Target, a PIN domain-containing protein from Sphingomonadales (possibly one domain of a longer protein): MIDAQFDSDILIDALNGVEAARGEIRRAGRKSISRVSWTEVMSAADPASVKAVEAFLGCFQVEEIGDAVARRAAALRAERKGLTLADAFVLATAQISGRILVTRNIKVFPASMPGIRVPYTL
Starting binder, a nanobody, numbered sequentially along the chain: QVQLQESGGGTVQPGGSLKLSCSAAPETDISDLAMGWFRQAPGQEREFVAGILGFLGVTYYADSVKGRFTISRDNAMNAVYLQMNSVKAEDTAVYYCAARKGLIKSRGSRGEYYWGQGTQVTVSS

Here is the predicted structure of the unmutated complex.
Amino acid sequence: MIDAQFDSDILIDALNGVEAARGEIRRAGRKSISRVSWTEVMSAADPASVKAVEAFLGCFQVEEIGDAVARRAAALRAERKGLTLADAFVLATAQISGRILVTRNIKVFPASMPGIRVPYTL
Amino acid sequence: QVQLQESGGGTVQPGGSLKLSCSAAPETDISDLAMGWFRQAPGQEREFVAGILGFLGVTYYADSVKGRFTISRDNAMNAVYLQMNSVKAEDTAVYYCAARKGLIKSRGSRGEYYWGQGTQVTVSS
Repeated sequence: MIDAQFDSDILIDALNGVEAARGEIRRAGRKSISRVSWTEVMSAADPASVKAVEAFLGCFQVEEIGDAVARRAAALRAERKGLTLADAFVLATAQISGRILVTRNIKVFPASMPGIRVPYTL
Repeated sequence: QVQLQESGGGTVQPGGSLKLSCSAAPETDISDLAMGWFRQAPGQEREFVAGILGFLGVTYYADSVKGRFTISRDNAMNAVYLQMNSVKAEDTAVYYCAARKGLIKSRGSRGEYYWGQGTQVTVSS
């Protein structure tokens, strides 16, 4: 049982019926998402599906951007040229909460990176 | 193409109960679809009532029915149900079963609702 934070790519895959993504979510212990990932998924929702997508996201603990997350994100950006603000918040959220970040975004979050799980490729 | 058939409509007294059913043809597996119920009273626009996602068993409801109506899914029967309890006069409407494949915007395709023909629910003393 792994306490996991899911990146928006995994969430979108699950909503699109990708079984590998659904399996990752089912196997997780405590499930969380950053507010950034919440926002990205909600912005991708078909207008007629907003209630359904919001209800799905309600199954996850949403981690807000507070002072600790913001300070960590700033440090990550200072260390890593080219890390976007959004990706910095996503990573910082996982690090502050002590959760594994589950993602398909291997260009930003390679599987070799500590605290990263890349469970499948598409 | 998704074909849906509603049943279970009828007349019920205020405070009573009624169970609506919606089934799909055997070749259509509804377990991967977002399913729901909508209703339309005379002179009103069609409004959302309840929805269910197969994944994680997520259900959600319009505020007006929350606590009184329960949506459920039986994958073996390829069916979705709406249990209507403590019904009120305001619940009088044609009830439509709906299905939707796409929840996320995608290039070149758009998710649309597939609708049943509707079943009348009338709440009267």

PIN domains are best known as nucleases. The site lay on target helices and the loop between them. Its character was mixed: Ile12, Ala14, Leu15, Ala44, Ala52, Ala55 and Phe56 offered nonpolar surface, while Arg22, Arg26 and Lys51 carried positive charge and Asp46 negative charge. The binder met it mainly through its second and third complementarity-determining regions, CDR2 and CDR3, with Asp32 of CDR1 in a salt bridge with target Arg22. All structures and effects described here were computed by a prediction model, not measured, and real binding may differ.

Each mutant was built on the best design so far, called the baseline, which at first was the starting binder.

## Mutant 1: tyrosine 60 to aspartate

Tyr60, in CDR2 of the binder, lay against target Lys51, Ala52 and Ala55. The mutation replaced its large aromatic side chain with a small, negatively charged one.

Record for tyrosine 60 to aspartate. Predicted outcome: large loss of affinity. The baseline was unchanged. The model gave no reliable placement for the mutant, so its new contacts could not be read. Loss of the aromatic ring is the likely reason; a possible attraction between Asp60 and Lys51 evidently did not make up for it in the prediction.

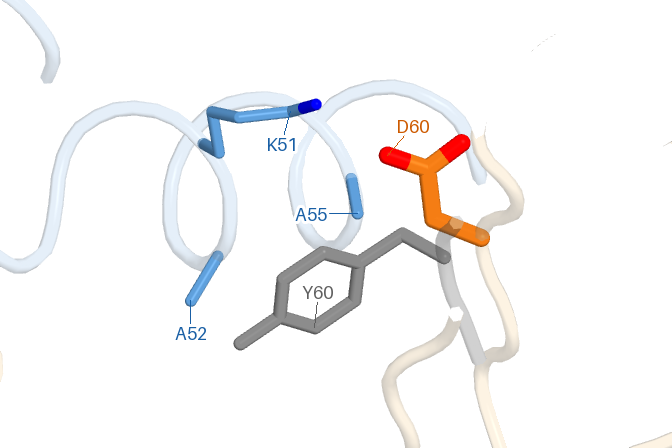
Close-up of tyrosine 60 to aspartate with target Lys51, Ala52 and Ala55; the old side chain is gray, the new one orange and the target's residues blue. The close-ups each come from a single predicted structure, whose polar contacts are dashed; the text follows the consensus of the predictions, so the two can differ.

## Mutant 2: phenylalanine 55 to glutamate

Phe55, also in CDR2, touched target Ala14, Arg22, Ile25, Arg26 and Phe56. The mutation exchanged an aromatic side chain for an acidic one, close to two target arginines.

The phenylalanine 55 to glutamate variant was set against the baseline, and its predicted binding was found to be far inferior. The baseline stayed as it was. No dependable pose was obtained. The probable cause is again the loss of an aromatic side chain, here from a partly nonpolar pocket, which the nearby arginines did not offset.

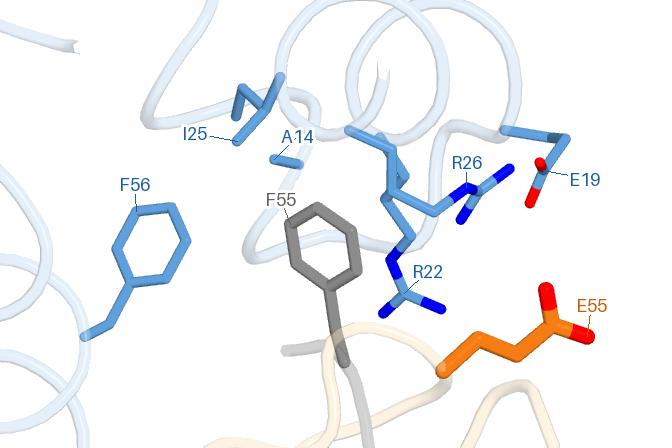
Close-up of phenylalanine 55 to glutamate with target Ala14, Glu19, Arg22, Ile25, Arg26 and Phe56.

## Mutant 3: arginine 100 to lysine

Arg100, in CDR3, formed a salt bridge with target Asp46. The mutation kept the positive charge on a different side chain.

Relative to the baseline, arginine 100 to lysine was predicted to make the binder a better binder of the target. Lys100 was carried forward. It kept the salt bridge with Asp46 and also touched target Ala48 and Ser49, while the binder's Ile104 gained contact with Ile12. These added contacts may account for the gain, since the charge itself was unchanged.

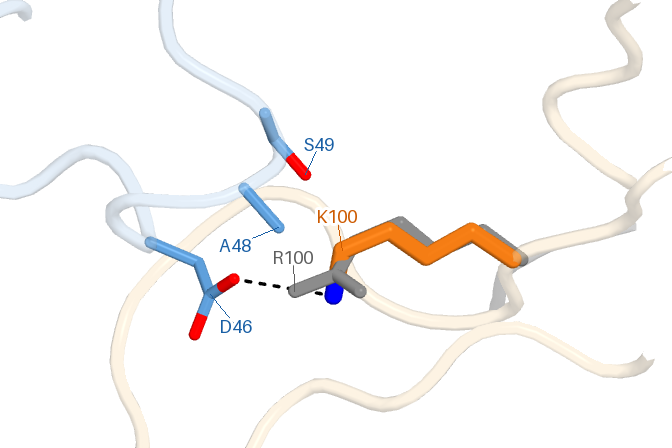
Close-up of arginine 100 to lysine with target Asp46, Ala48 and Ser49.

## Mutant 4: isoleucine 104 to glutamate

Ile104, in CDR3, rested on target Ile12, Leu15 and Ala44, a nonpolar patch. The mutation put a negative charge there.

The binder with isoleucine 104 to glutamate was predicted to underperform the baseline by a wide margin, and the mutation was dropped. Glu104 still touched the patch and even gained hydrogen bonds, from its backbone to Asn16 and from its side chain to the backbone of Ala45. The likely penalty was for placing a charge against nonpolar residues. Phe55 also lost its contacts with Ile25 and Arg26.

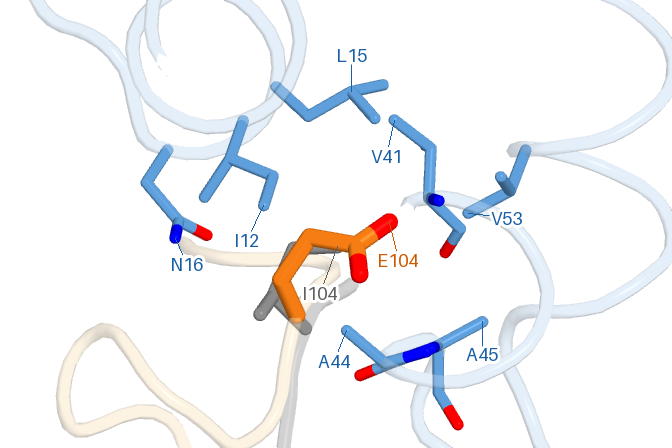
Close-up of isoleucine 104 to glutamate with target Ile12, Leu15, Asn16, Val41, Ala44, Ala45 and Val53.

## Mutant 5: positions 55, 60 and 103

Three mutations were combined: phenylalanine 55 to aspartate, tyrosine 60 to glutamate and leucine 103 to serine. Phe55 and Tyr60 held their CDR2 contacts with the target's helices. Leu103, in CDR3, touched target Ser49 and shared a backbone-to-backbone hydrogen bond with Asp46.

Record for the triple mutation. Predicted outcome: large loss of affinity. The baseline stood. The interface could not be placed with confidence. Two aromatic side chains had been replaced by acidic ones, which probably contributed, but the separate effects could not be told apart.

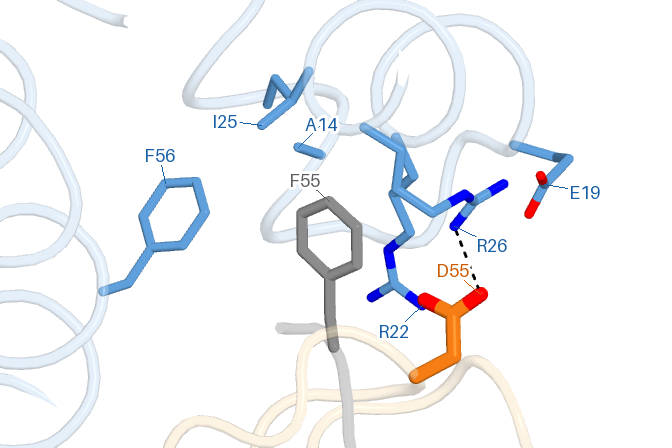
Close-up of phenylalanine 55 to aspartate with target Ala14, Glu19, Arg22, Ile25, Arg26 and Phe56.

## Mutant 6: positions 56, 60 and 105

This mutant combined leucine 56 to serine, tyrosine 60 to isoleucine and lysine 105 to arginine. Leu56 touched target Ile25, Phe56 and Cys59; Tyr60 lay on Lys51, Ala52 and Ala55; and the side chain of Lys105 hydrogen-bonded to the backbone of Ser43.

The triple variant was set against the baseline, and its predicted binding was found to be far inferior. None of the three was kept. The model settled on no trustworthy pose. Isoleucine is nonpolar but not aromatic, so the loss of the Tyr60 ring may have mattered, as may the smaller, polar serine at 56.

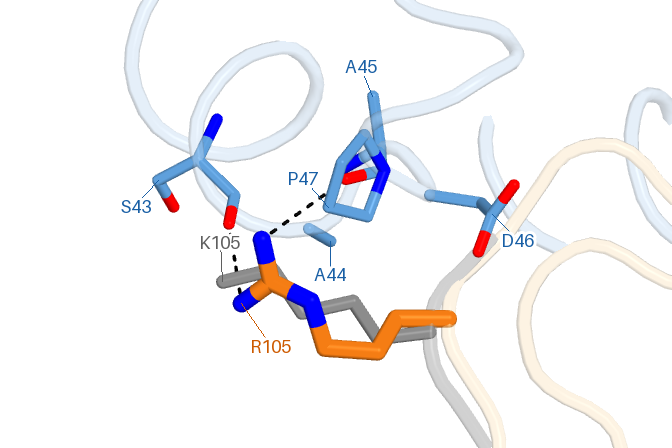
Close-up of lysine 105 to arginine with target Ser43, Ala44, Ala45, Asp46 and Pro47.

## Mutant 7: lysine 100 to aspartate

Lys100 of the baseline formed a salt bridge with target Asp46 and touched Ala48 and Ser49. The mutation reversed its charge.

Relative to the baseline, lysine 100 to aspartate was predicted to make the binder a much poorer binder of the target. Lys100 was retained. Asp100 made no lasting contact, the binder shifted on the target, and the backbone hydrogen bond between Leu103 and Asp46 was lost. Repulsion between two negative charges is the plain inference.

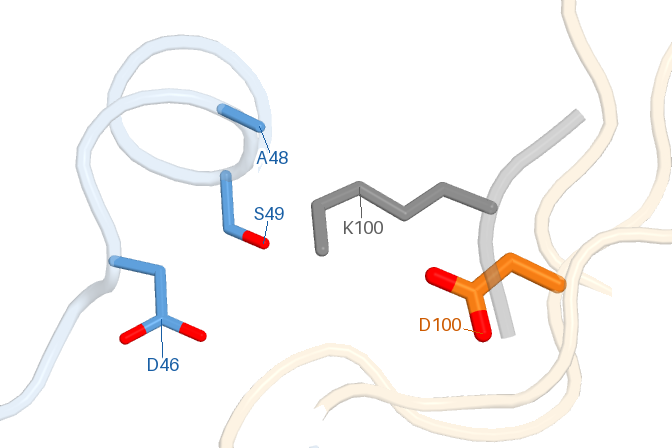
Close-up of lysine 100 to aspartate with target Asp46, Ala48 and Ser49.

## Mutant 8: positions 53, 55 and 60

Here leucine 53 to proline, phenylalanine 55 to leucine and tyrosine 60 to glycine were made together. Leu53 touched target Ala52 and Phe56, next to the surfaces covered by Phe55 and Tyr60.

The binder with these three mutations was predicted to underperform the baseline by a wide margin, and the baseline did not change. No clear pose emerged. Both aromatic side chains were gone, a likely contributor, although the proline could have done harm of its own.

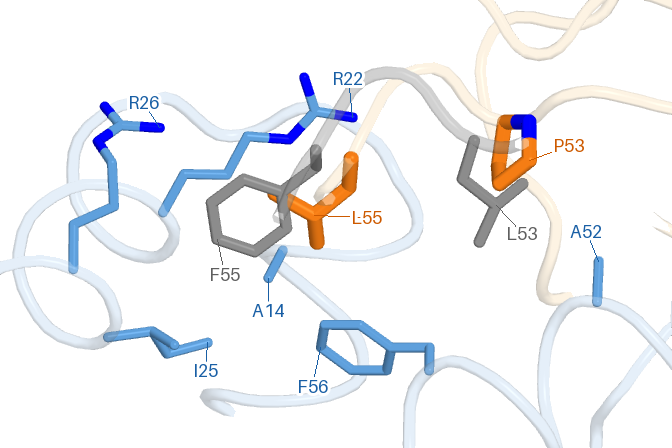
Close-up of phenylalanine 55 to leucine and leucine 53 to proline with target Ala14, Arg22, Ile25, Arg26, Ala52 and Phe56.

## Mutant 9: positions 55, 56 and 103

The mutations were phenylalanine 55 to isoleucine, leucine 56 to valine and leucine 103 to histidine. Phe55 and Leu56 both touched target Ile25 and Phe56, while Leu103 met Asp46 and Ser49.

Record for the triple mutation. Predicted outcome: large loss of affinity. The baseline was kept. The contacts could not be resolved. Isoleucine preserved nonpolar character at 55 but not aromaticity, which may have been part of the cause.

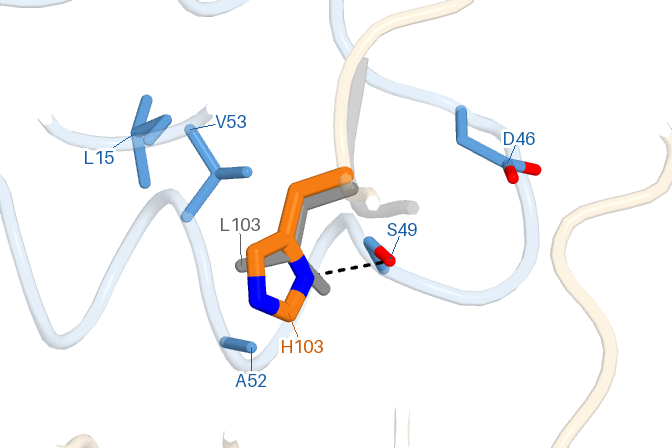
Close-up of leucine 103 to histidine with target Leu15, Asp46, Ser49, Ala52 and Val53.

## Mutant 10: positions 105, 110 and 111

Lysine 105 to arginine was combined with arginine 110 to asparagine and glycine 111 to tryptophan, all in CDR3. Lys105 hydrogen-bonded through its side chain to the backbone of Ser43 and through its own backbone to Ala44. Arg110 had no steady contact, and Gly111 only grazed Asp46.

The triple variant was set against the baseline, and its predicted binding was found to be superior. All three mutations were carried forward. The side chain of Arg105 reached the backbones of both Ser43 and Ala45, Asn110 touched Pro47, and Trp111 touched Asp46. The wider contact with this loop may explain the gain, but no single mutation could be credited.

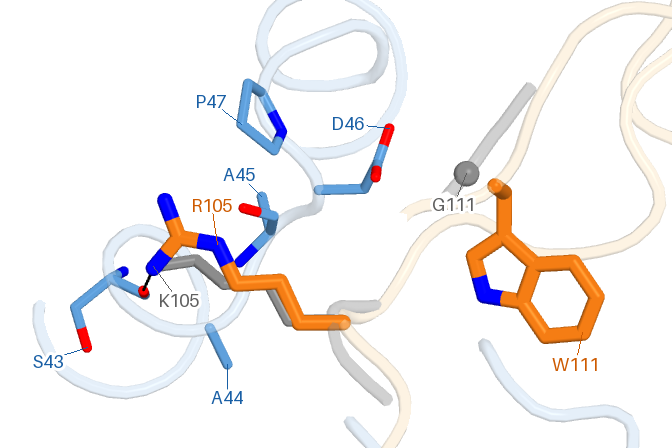
Close-up of lysine 105 to arginine and glycine 111 to tryptophan with target Ser43, Ala44, Ala45, Asp46 and Pro47.

## Mutant 11: positions 55, 102 and 111

Phenylalanine 55 to tryptophan was made with glycine 102 to serine and tryptophan 111 to asparagine. Phe55 covered Ala14, Arg22, Ile25, Arg26 and Phe56; Gly102 hardly met Ser49; and Trp111 lay on Asp46.

Relative to the baseline, the three mutations were predicted to make the binder a better binder of the target. All were carried forward. Trp55 touched Arg22, its backbone hydrogen-bonded to Arg26, and Ser102 hydrogen-bonded to Asn16. Asn111 had little contact. Asp32 lost its salt bridge with Arg22 and came near Glu19, a like charge. Retained aromaticity at 55 and the new polar contact at 102 may have helped, though their shares are unknown.

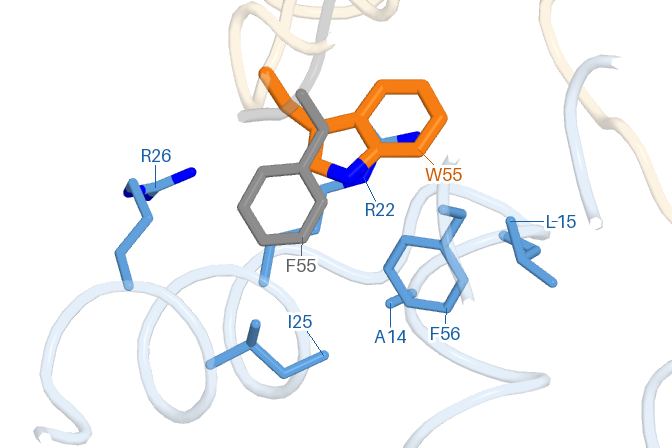
Close-up of phenylalanine 55 to tryptophan with target Ala14, Leu15, Arg22, Ile25, Arg26 and Phe56.

## Mutant 12: positions 32, 53 and 110

Aspartate 32 to lysine, leucine 53 to isoleucine and asparagine 110 to arginine were combined. Asp32 sat near target Glu19 and hydrogen-bonded through its backbone to Arg22. Leu53 touched Phe56, and Asn110 had no steady contact.

The binder with these mutations was predicted to match the baseline, which was left unchanged. Lys32 kept the backbone bond, Ile53 still touched Phe56, and the side chain of Arg110 hydrogen-bonded to the backbone of Asn16. The near-identical core contacts fit the small effect.

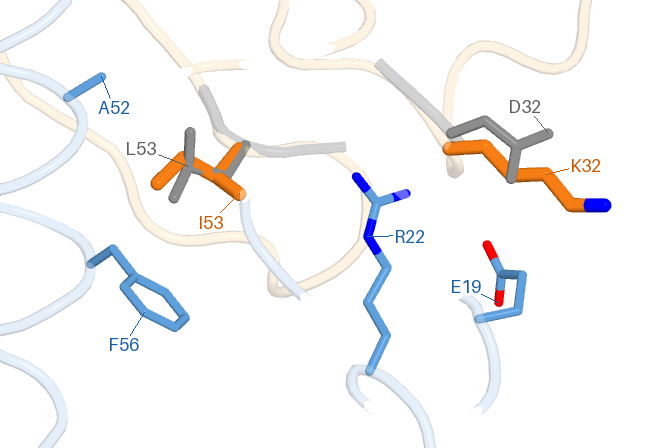
Close-up of leucine 53 to isoleucine and aspartate 32 to lysine with target Glu19, Arg22, Ala52 and Phe56.

## Mutant 13: positions 53, 102 and 105

The mutations were leucine 53 to phenylalanine, serine 102 to glycine and arginine 105 to glutamine. Leu53 touched Phe56, Ser102 hydrogen-bonded to Asn16, and the side chain of Arg105 bonded to the backbone of Ser43.

Record for the triple mutation. Predicted outcome: large loss of affinity. The baseline held. Phe53 gained contact with Ala52, but the hydrogen bonds from the side chains at 102 and 105 disappeared. Those two losses are the likeliest reason, without being separable.

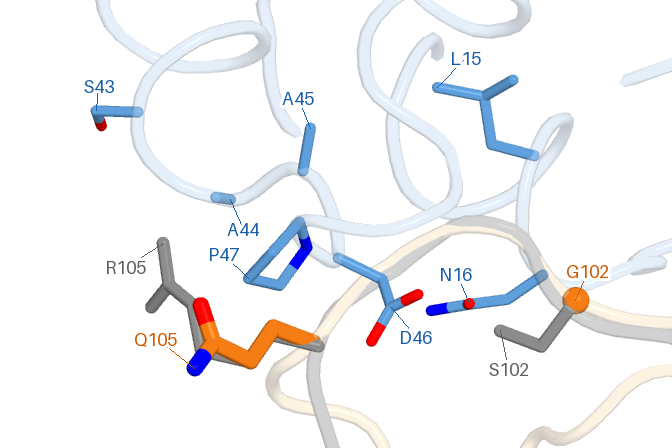
Close-up of arginine 105 to glutamine and serine 102 to glycine with target Leu15, Asn16, Ser43, Ala44, Ala45, Asp46 and Pro47.

## Mutant 14: positions 100, 104 and 105

Lysine 100 to leucine, isoleucine 104 to leucine and arginine 105 to lysine were made together. Lys100 held the salt bridge with Asp46, Ile104 touched Ile12, Leu15, Asn16 and Ala44, and Arg105 bonded to Ser43 and Ala44.

The triple variant was set against the baseline, and its predicted binding was found to be far inferior. No mutation was kept. Leu104 and Lys105 preserved most earlier contacts, but Leu100 touched only Ser49. The lost charge pairing with Asp46 is the most plausible cause, though not an isolated one.

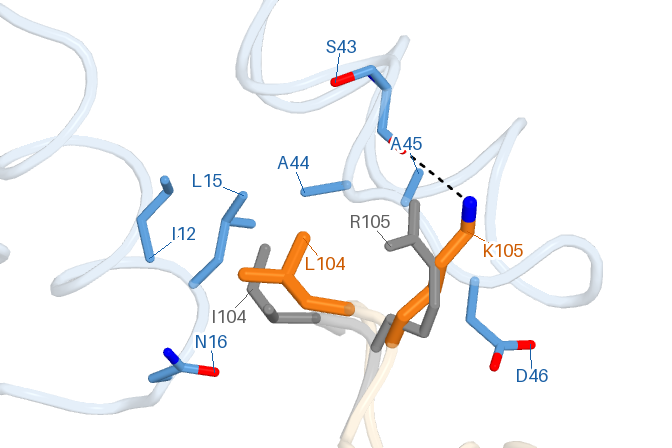
Close-up of isoleucine 104 to leucine and arginine 105 to lysine with target Ile12, Leu15, Asn16, Ser43, Ala44, Ala45 and Asp46.

## Mutant 15: positions 60, 103 and 111

This mutant carried tyrosine 60 to leucine, leucine 103 to phenylalanine and asparagine 111 to aspartate. Tyr60 lay on Lys51, Ala52 and Ala55. Leu103 touched Leu15, Ser49 and Ala52, and Asn111 was only marginally near Asp46.

Relative to the baseline, the three mutations were predicted to make the binder a much poorer binder of the target. The baseline remained. No pose could be trusted. The missing ring at 60 may have contributed, but the other two changes could not be excluded.

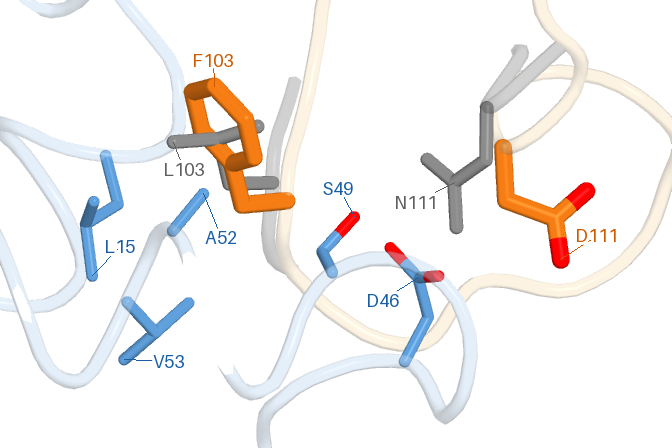
Close-up of leucine 103 to phenylalanine and asparagine 111 to aspartate with target Leu15, Asp46, Ser49, Ala52 and Val53.

## Mutant 16: positions 60, 105 and 111

Tyrosine 60 to arginine, arginine 105 to glutamine and asparagine 111 to leucine were combined. Tyr60 and Arg105 held their usual contacts, with Lys51, Ala52 and Ala55 and with Ser43 and Ala44; Asn111 contributed little.

The binder with these mutations was predicted to underperform the baseline, and they were discarded. Arg60 touched the same three residues as Tyr60, and Leu111 gained contact with Asp46. Gln105, however, lost the side-chain bond to Ser43. That loss and the missing aromatic ring at 60 are both possible reasons.

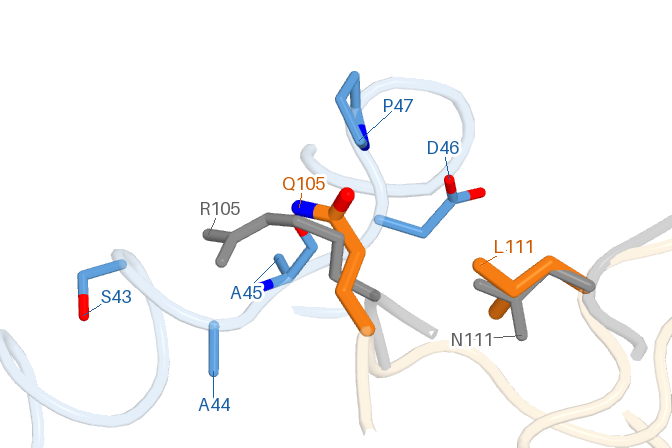
Close-up of arginine 105 to glutamine and asparagine 111 to leucine with target Ser43, Ala44, Ala45, Asp46 and Pro47.

## Mutant 17: aspartate 32 to lysine

This mutation, seen earlier in combination, was made alone. Asp32 lay near target Glu19 and hydrogen-bonded through its backbone to Arg22.

Record for aspartate 32 to lysine. Predicted outcome: no appreciable change in affinity. The baseline was not replaced. Lys32 kept the backbone bond to Arg22, which does not depend on side-chain charge and may explain the tolerance.

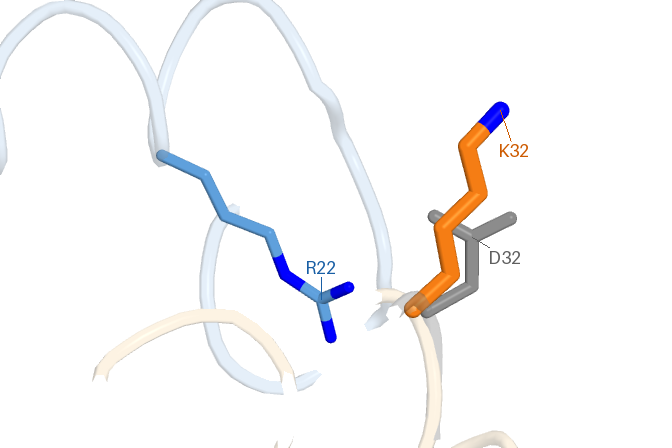
Close-up of aspartate 32 to lysine with target Arg22.

## The best design and what the target favored

The best design was therefore mutant 11, with Trp55, Lys100, Ser102, Arg105, Asn110 and Asn111 in place of the starting residues. It was predicted to bind much better than the starting design.

Final binder: QVQLQESGGGTVQPGGSLKLSCSAAPETDISDLAMGWFRQAPGQEREFVAGILGWLGVTYYADSVKGRFTISRDNAMNAVYLQMNSVKAEDTAVYYCAAKKSLIRSRGSNNEYYWGQGTQVTVSS

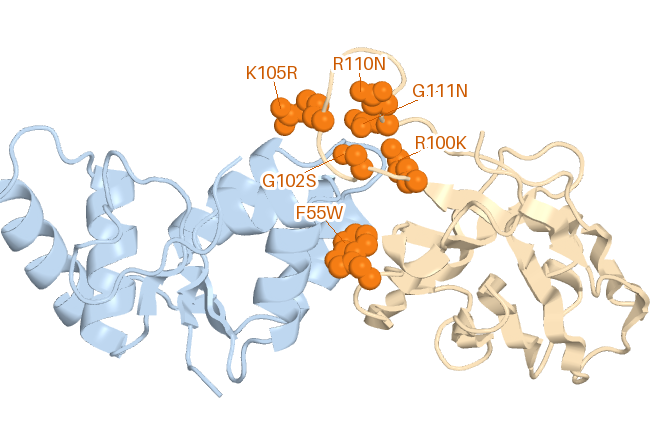
The whole final complex, with the target pale blue, the binder pale orange and the side chains that differ from the start shown as orange spheres.

The predictions favored a binder with aromatic side chains at 55 and 60. At 60, every replacement of tyrosine accompanied a loss, and aspartate alone was enough to cause one. At 55, glutamate alone was harmful and tryptophan was accepted within an improved combination. Position 100 called for a positive charge facing Asp46, with lysine preferred to arginine and aspartate to be avoided. Position 104 suited isoleucine against the nonpolar patch, where a charge was costly; leucine there was never tested alone.

Other lessons are less certain. Arginine at 105 and serine at 102 offered side-chain hydrogen bonds to the target, and mutants lacking them fared worse, but always alongside other changes. Leucine was the safer choice at 56 and 103, since the replacements tried there appeared only in losing combinations. Position 53 seemed to tolerate isoleucine, and position 32 accepted either charge, so neither looked like a place where much was to be gained.